Student: The target is a bacterial antibiotic biosynthesis monooxygenase: MLGREEEGILMFVVVAKIKAKAGKGDELAEVFKRLVDYVTENEADTLTYICSRSSKNPDEFVFFERYVNEKAFQDHTSSQQFIEMAAAMQGMVEGPVEMDTYQEIAGKF

The starting nanobody, numbered sequentially along its chain, is: QVQLQESGGGLVQAGGSLRLSCAASGNIRKLLNLGWYRQAPGKEREFVAAISIYLTTLYADSVKGRFTISRDNAKNTVYLQMNSLKPEDTAVYYCASVYHNYWGQGTQVTVSS

Computed backbone of the complex, before any changes:
Amino acid sequence: MLGREEEGILMFVVVAKIKAKAGKGDELAEVFKRLVDYVTENEADTLTYICSRSSKNPDEFVFFERYVNEKAFQDHTSSQQFIEMAAAMQGMVEGPVEMDTYQEIAGKF
Amino acid sequence: QVQLQESGGGLVQAGGSLRLSCAASGNIRKLLNLGWYRQAPGKEREFVAAISIYLTTLYADSVKGRFTISRDNAKNTVYLQMNSLKPEDTAVYYCASVYHNYWGQGTQVTVSS
């Protein structure tokens, strides 16, 4: 059985770490699930968008994100849905989001 | 790190205008999307307007046609021109880089009837 060859080669990667304010972790997780649902349905150029919750600290979350390019990442952060959800999260998030960007060099998909 | 400093708030009569400024400094990668948010006493903070470094704009429905957001990338400064002000626009206005959770201290806008 011959599958289709993957067309994407090297993607733009974002890792973002977010800490909930004490007692807000479950509420924040629900907002993040809605954000993931929106991205899944609407952002064709966001190839991977995974929110994970720390197994050791339930107030800590990490997003692993893969985009076709940096422009797609900028479009994601500029969308009205993201902007409105970010405002809704304001009272739930402790401190700055810790974000780093990477150029993908290899992976199993 | 990012610093955001609002200015331009004040008291104005209904129907009047104000122009808010937000001076931003720090890591440019954290200043790509900036916006204005407001909070009236006893209410949740709400989105007002946002602008990207590419000058793409978004507005809340309640302010469309009355407020204009603009940005001077050379100065890292974002502006909110508020026209046709109403008493319900009374709030503390915050400048923010919301993706990164950076917020200014806020500036008070009071619209008297």

Tutor: All structures and binding outcomes here are computed predictions, not measurements.

Student: If the binder's Leu58→Trp were the only change, would binding stay the same?

Tutor: No, it is predicted to fall sharply. Leu58 in CDR2 rests against target Gln80, while the mutant has no reliable pose. The larger indole may not fit there.

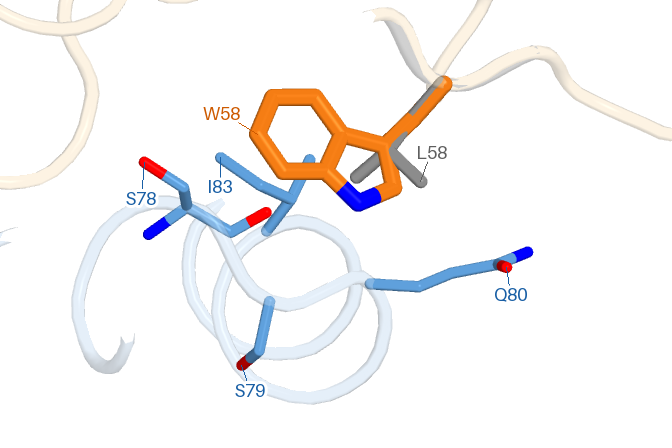
Leu58→Trp overlaid on the earlier pose near target Gln80 and Ile83, with the old side chain gray, the new orange and target residues blue. Dashes in these pictures mark polar contacts in a single prediction; some don't hold up in repeat predictions, and the text doesn't count them.

Student: Any benefit from Asn33→Ser, Tyr99→Asn and Asn101→Leu?

Tutor: None; they are a large predicted liability. Originally, Asn33 in CDR1 hydrogen-bonds to target Thr77 and Ser78. In CDR3, Tyr99 meets target Phe73, Thr77, Phe82 and Met99, and Asn101 bonds to the target's Gly95 backbone. The mutant cannot be placed confidently, perhaps partly because asparagine covers a hydrophobic patch poorly.

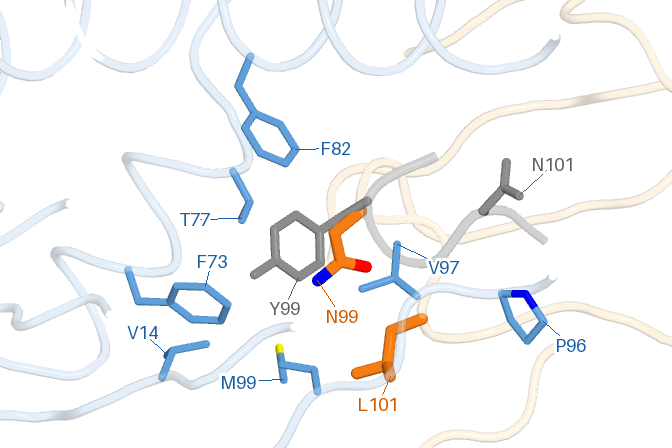
Tyr99→Asn and Asn101→Leu near target Phe73, Phe82 and Val97.

Student: Does Arg29→Tyr improve binding?

Tutor: Yes, greatly in the prediction, making this the running best. Arg29 in CDR1 has no stable partner, whereas tyrosine lies against target Phe12, Glu70, Phe73, Met99 and Thr101 and hydrogen-bonds to that glutamate. A ring with a hydroxyl plausibly suits this greasy patch with a polar edge. The pose shifts, and binder Asn33 loses its original hydrogen bonds.

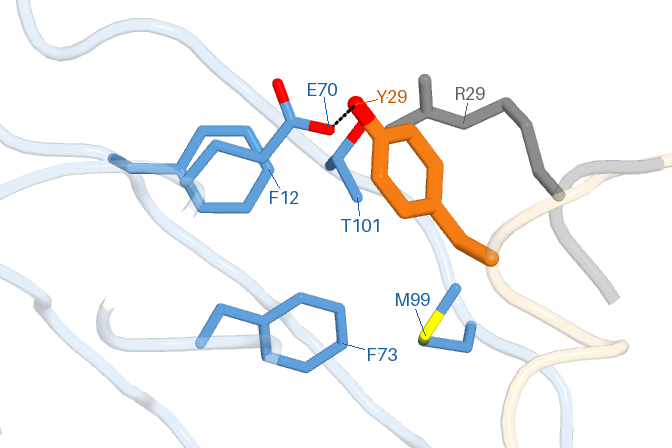
Arg29→Tyr near target Phe12, Glu70 and Phe73.

Student: Are Leu32→Thr, Leu58→Arg and Tyr99→Phe harmful or helpful?

Tutor: Very harmful, the prediction suggests. In the running best, Leu32 touches target Phe73, Gln74 and Thr77, Leu58 meets target Ile83 and Glu84, and Tyr99 nestles among target Ile18, Phe82, Met85, Ala86, Met89 and Val97. With no dependable mutant pose, the effects of the lost leucines and hydroxyl cannot be separated.

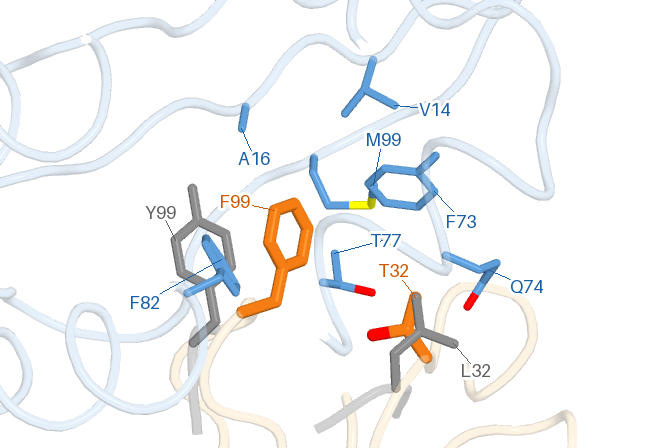
Tyr99→Phe and Leu32→Thr near target Phe73, Thr77 and Phe82.

Student: Would a mutant with Leu32→Ile, Thr57→Ser, Val98→Glu and His100→Ile outcompete the running best?

Tutor: No, it is expected to lose badly. It docks differently, with Ile32 touching only target Met99. Position 98 leaves target Ala86, position 100 loses its backbone hydrogen bond to target Val97, and Ser57 has no lasting contact. A charge may be unwelcome beside that alanine.

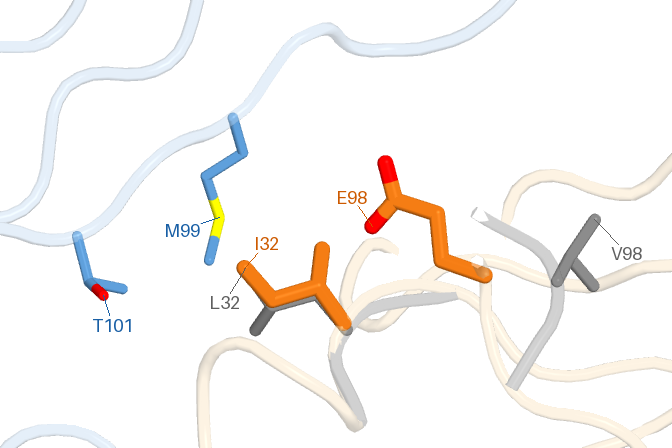
Leu32→Ile and Val98→Glu near target Met99 and Thr101, with the old binder overlaid on the new pose.

Student: With Tyr29→Val, Tyr54→Leu and Leu58→Ala, would binding remain the same?

Tutor: No, modelled binding drops steeply. Val29 keeps only target Thr101, and Ala58 loses contact. In a different pose, CDR2 position 54 moves from target Gln74, Asp75 and Ser78 to the pocket that binder Tyr99 fills in the running best. Shrinking three contacting side chains probably undermines the earlier arrangement.

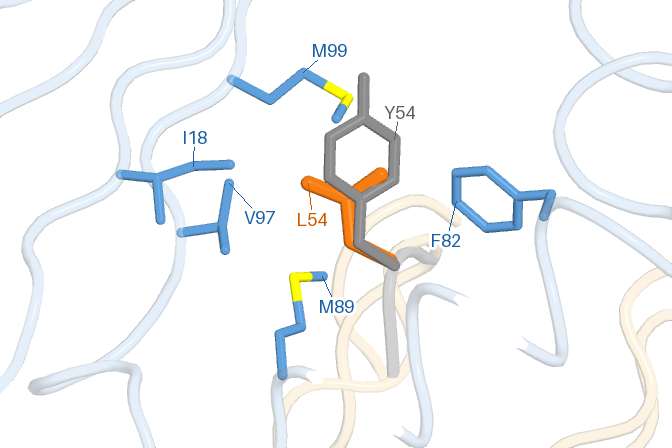
Tyr54→Leu near target Ile18, Phe82 and Met89, with the old binder overlaid on the new pose.

Student: Any binding benefit from Asn101→Gln?

Tutor: No predicted benefit, no harm, so Asn101 stays. The longer amide keeps target Val93 and trades target Gly95 for Gln90, while framework Tyr37 gains a hydrogen bond to the target's Ala87 backbone. The exchanges seem to cancel.

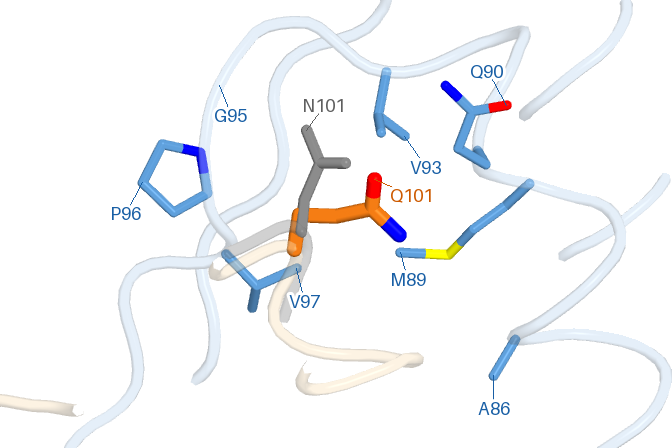
Asn101→Gln near target Gln90, Val93 and Gly95.

Student: Do Leu32→Asn, Ile53→Val and His100→Asn improve binding?

Tutor: Yes, predicted binding improves, and all three carry forward. Asn32 swaps packing for a hydrogen bond to target Thr77, and position 53 still only grazes target Ser78. Asn100 loses histidine's packing but keeps the backbone bond to target Val97. These contacts don't clearly explain the gain.

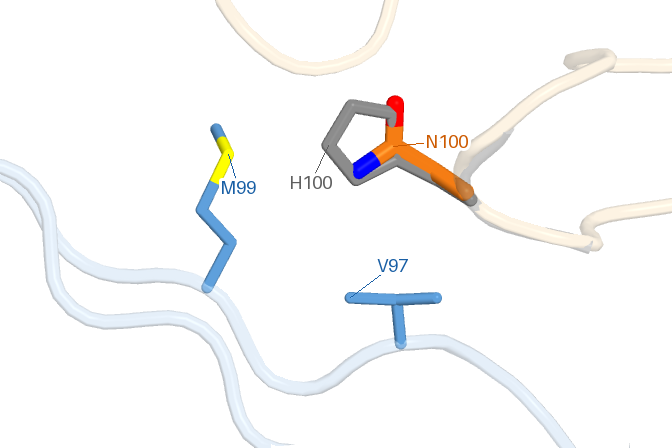
His100→Asn near target Val97 and Met99.

Student: Is combining Val53→Lys, Thr56→Phe, Tyr99→Gln and Asn101→Thr harmful or helpful?

Tutor: Strongly harmful, as modelled. Gln99 retains only target Phe82 from tyrosine's pocket, and Phe56 loses threonine's hydrogen bond to the target's Ser78 backbone. Lys53 remains peripheral. Thr101 adds a bond to the target's Val97 backbone, apparently too little to compensate.

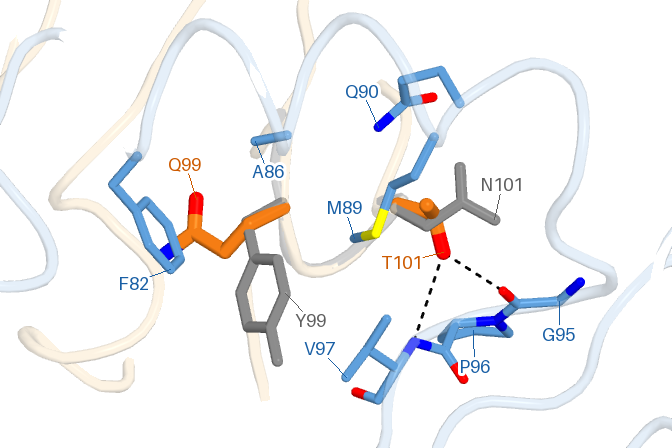
Tyr99→Gln and Asn101→Thr near target Phe82, Met89 and Gly95.

Student: Would the Asn33→Val mutant outcompete the running best?

Tutor: No, it is predicted to lose by a wide margin. Asn33 now bonds to the target's Thr77 backbone and touches target Phe82. Valine cannot make that bond and meets target Ile83 and Ala86 instead. The pose shifts and binder Tyr29 loses target Phe12 and Glu70, so the damage may spread beyond one residue.

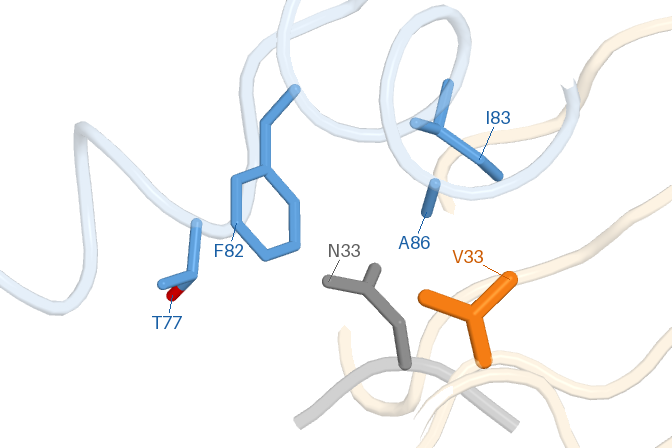
Asn33→Val near target Thr77, Phe82 and Ile83.

Student: If Tyr29→Asn, Asn33→Leu, Tyr54→Ser and Asn100→Ile were the only differences, would binding remain the same?

Tutor: Yes, roughly, by prediction, and the running best stands. Asn29 keeps only target Thr101, and Ser54 exchanges tyrosine's contacts for a hydrogen bond to target Ser78. However, Leu33 covers target Phe82 and Ile83, and Ile100 adds target Met99 while keeping its backbone bond. This hydrophobic contact may offset the missing rings.

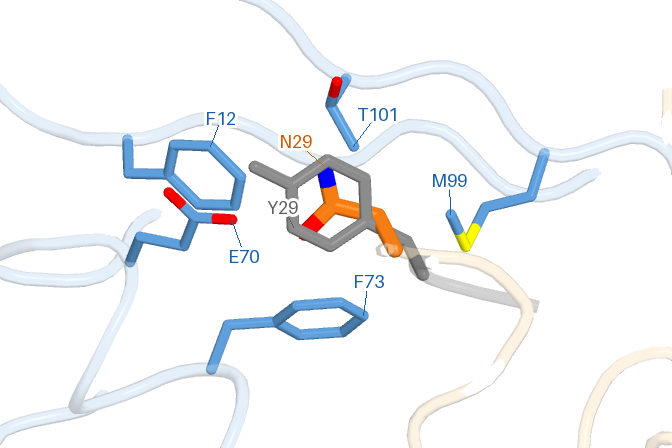
Tyr29→Asn near target Glu70, Phe73 and Thr101.

Student: Any benefit from Asn32→Leu, Asn33→Val, Ser52→Ala and Tyr54→Leu?

Tutor: Yes, a predicted benefit, and this becomes the running best. Both asparagines' bonds to target Thr77 give way to packing: Leu32 against target Phe73, Thr77 and Met99, and Val33 against target Phe82 and Ile83. Ala52 also reaches that isoleucine. Leu54 loses target Asp75 but bonds through its backbone to target Ser78. Since Val33 fares badly alone, its value seems to depend on its neighbours.

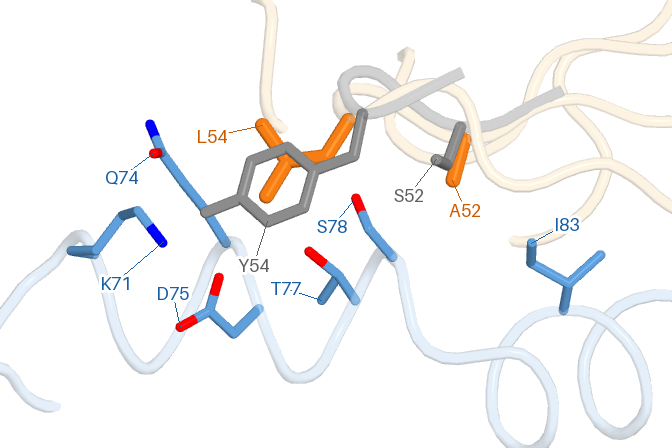
Tyr54→Leu and Ser52→Ala near target Gln74, Ser78 and Ile83.

Student: Do Ala52→Thr, Leu58→Arg and Tyr102→Ile improve binding?

Tutor: No, they make predicted binding much worse. Beforehand, Ala52 and Leu58 share target Ile83, and Tyr102 in CDR3 leans on target Pro96. No trustworthy pose emerges afterward. Bulkier, more polar groups around the isoleucine are one possible cause.

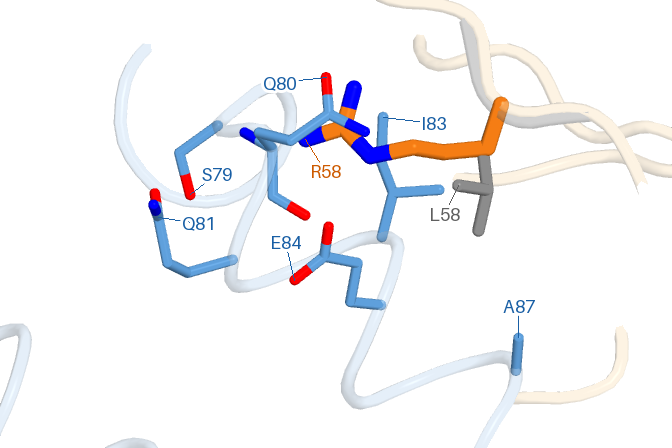
Leu58→Arg overlaid on the earlier pose near target Gln80, Ile83 and Glu84.

Student: Are Val53→His, Thr57→Val, Val98→Gly and Asn100→Asp harmful or helpful?

Tutor: Severely harmful, going by the prediction. Gly98 loses target Ala86 and a backbone hydrogen bond to target Gln90, and Val57 loses one to target Gln80. His53 stays marginal, and Asp100 still pairs with target Val97. Glycine may loosen CDR3, though nothing isolates its effect.

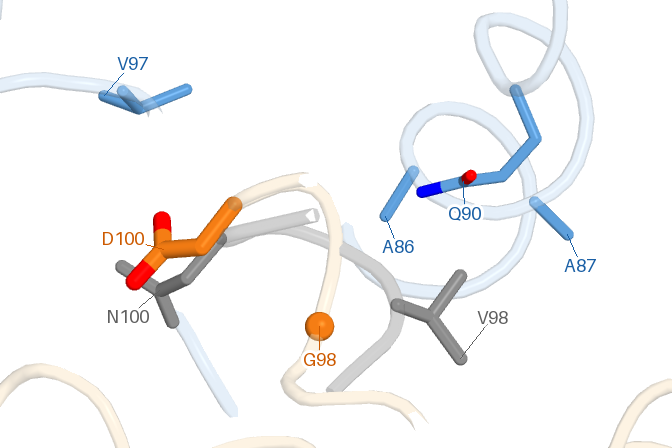
Val98→Gly and Asn100→Asp near target Ala86, Gln90 and Val97.

Student: Would a mutant with Leu54→Thr, Thr57→Ser, Val98→Leu and Asn100→Gln outcompete the running best?

Tutor: No, it is expected to trail far behind. Positions 54, 57 and 98 lose their backbone bonds to target Ser78, Gln80 and Gln90 respectively, although Gln100 keeps its own. The side chains probably help position those main chains.

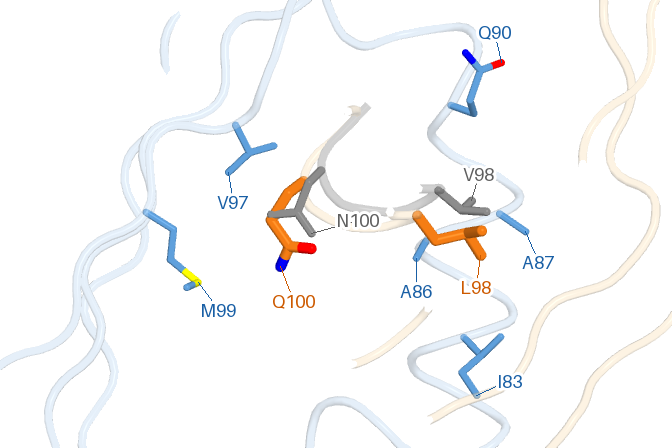
Val98→Leu and Asn100→Gln near target Ala86, Ala87 and Val97.

Student: Would Tyr29→Leu, Leu54→Asp and Val98→Ile leave binding the same?

Tutor: No, computed binding decreases greatly. Leu29 holds none of tyrosine's contacts. Asp54 bonds to target Ser78 but leaves target Gln74, and binder Thr56 and Thr57 release target Gln80. Ile98 preserves valine's contacts, making the other two substitutions likelier causes.

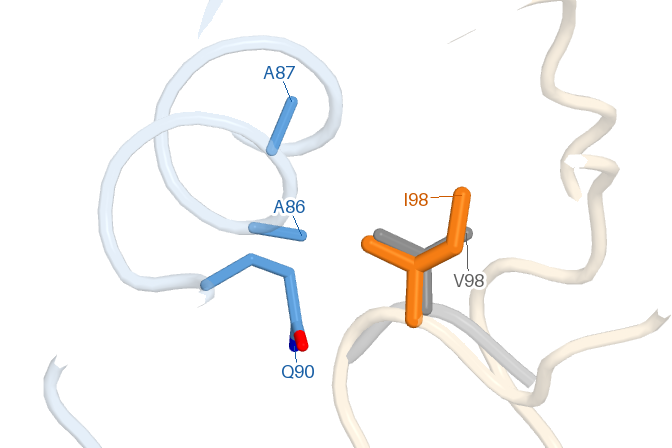
Val98→Ile near target Ala86, Ala87 and Gln90.

Student: Any benefit from Leu32→Gly, Ala52→Pro and Tyr99→Asp?

Tutor: None; the predicted cost is large. There is no credible pose to inspect. Glycine removes the side chain facing target Phe73, proline may distort CDR2 beside target Ser78, and aspartate would bring charge into the hydrophobic pocket around binder Tyr99.

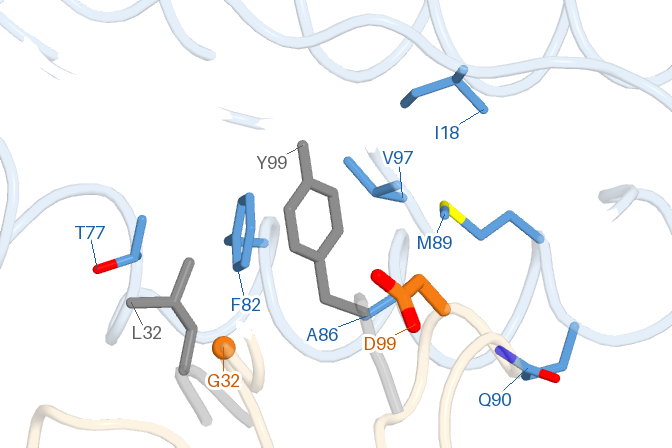
Tyr99→Asp and Leu32→Gly overlaid on the earlier pose near target Ile18, Thr77 and Phe82.

Student: Does Ala50→Gly improve binding?

Tutor: No, it is predicted to be roughly neutral and isn't kept. Ala50 in CDR2 only brushes target Ile83, and glycine makes no consistent contact, so the methyl probably contributes little.

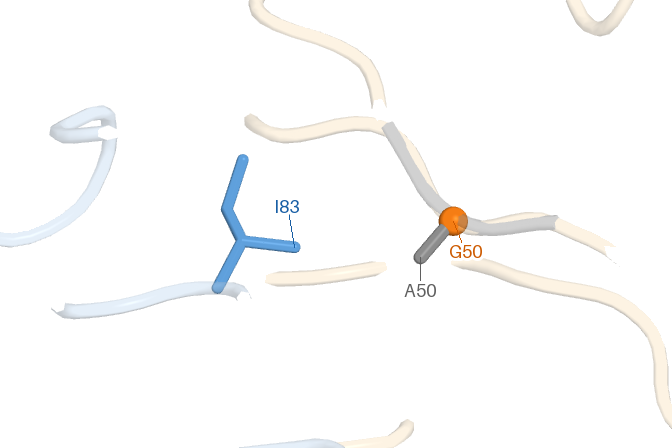
Ala50→Gly near target Ile83.

Student: Which design is best overall?

Tutor: The one carrying Arg29→Tyr, Asn33→Val, Ser52→Ala, Ile53→Val, Tyr54→Leu and His100→Asn. It is predicted to bind far better than the start, with a confidently modelled interface.

Its sequence is: QVQLQESGGGLVQAGGSLRLSCAASGNIYKLLVLGWYRQAPGKEREFVAAIAVLLTTLYADSVKGRFTISRDNAKNTVYLQMNSLKPEDTAVYYCASVYNNYWGQGTQVTVSS

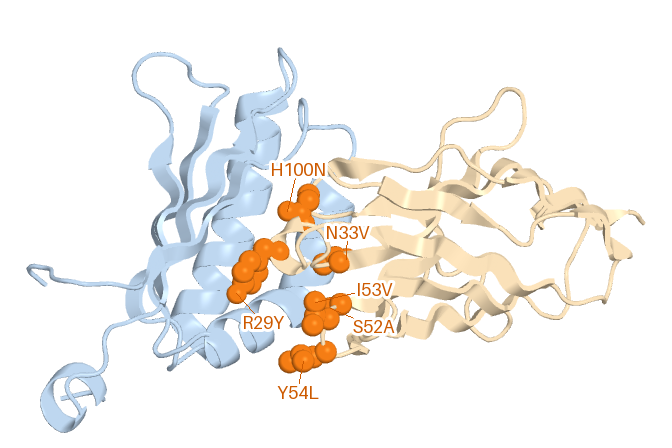
The final complex, with the target pale blue, the binder pale orange and side chains that differ from the start as orange spheres.

Student: What does this target want from a binder?

Tutor: The predictions favor two aromatic anchors: Tyr99 in the hydrophobic pocket around target Phe82 and Met89, and Tyr29 beside target Phe73 and Glu70. Only Tyr29 has its benefit isolated, though one combination replaces it without loss. Every mutant replacing Tyr99 fares much worse, always alongside other substitutions.

They also favor nonpolar side chains as a set along the target's helical face: Leu32, Val33, a small Ala52, Leu54 and Leu58. Thr56 adds a hydrogen bond, as do the backbones at binder positions 54, 57, 98 and 100, while framework Tyr37, Phe47 and Trp103 cover target Ala87 and Gln90.

Binder positions 50 and 101 tolerate conservative changes. The predictions argue against tryptophan at 58 and against Val33 without its accompanying substitutions. Less certainly, they disfavor arginine at 58, small polar residues at 99, and glycine or charge at 98.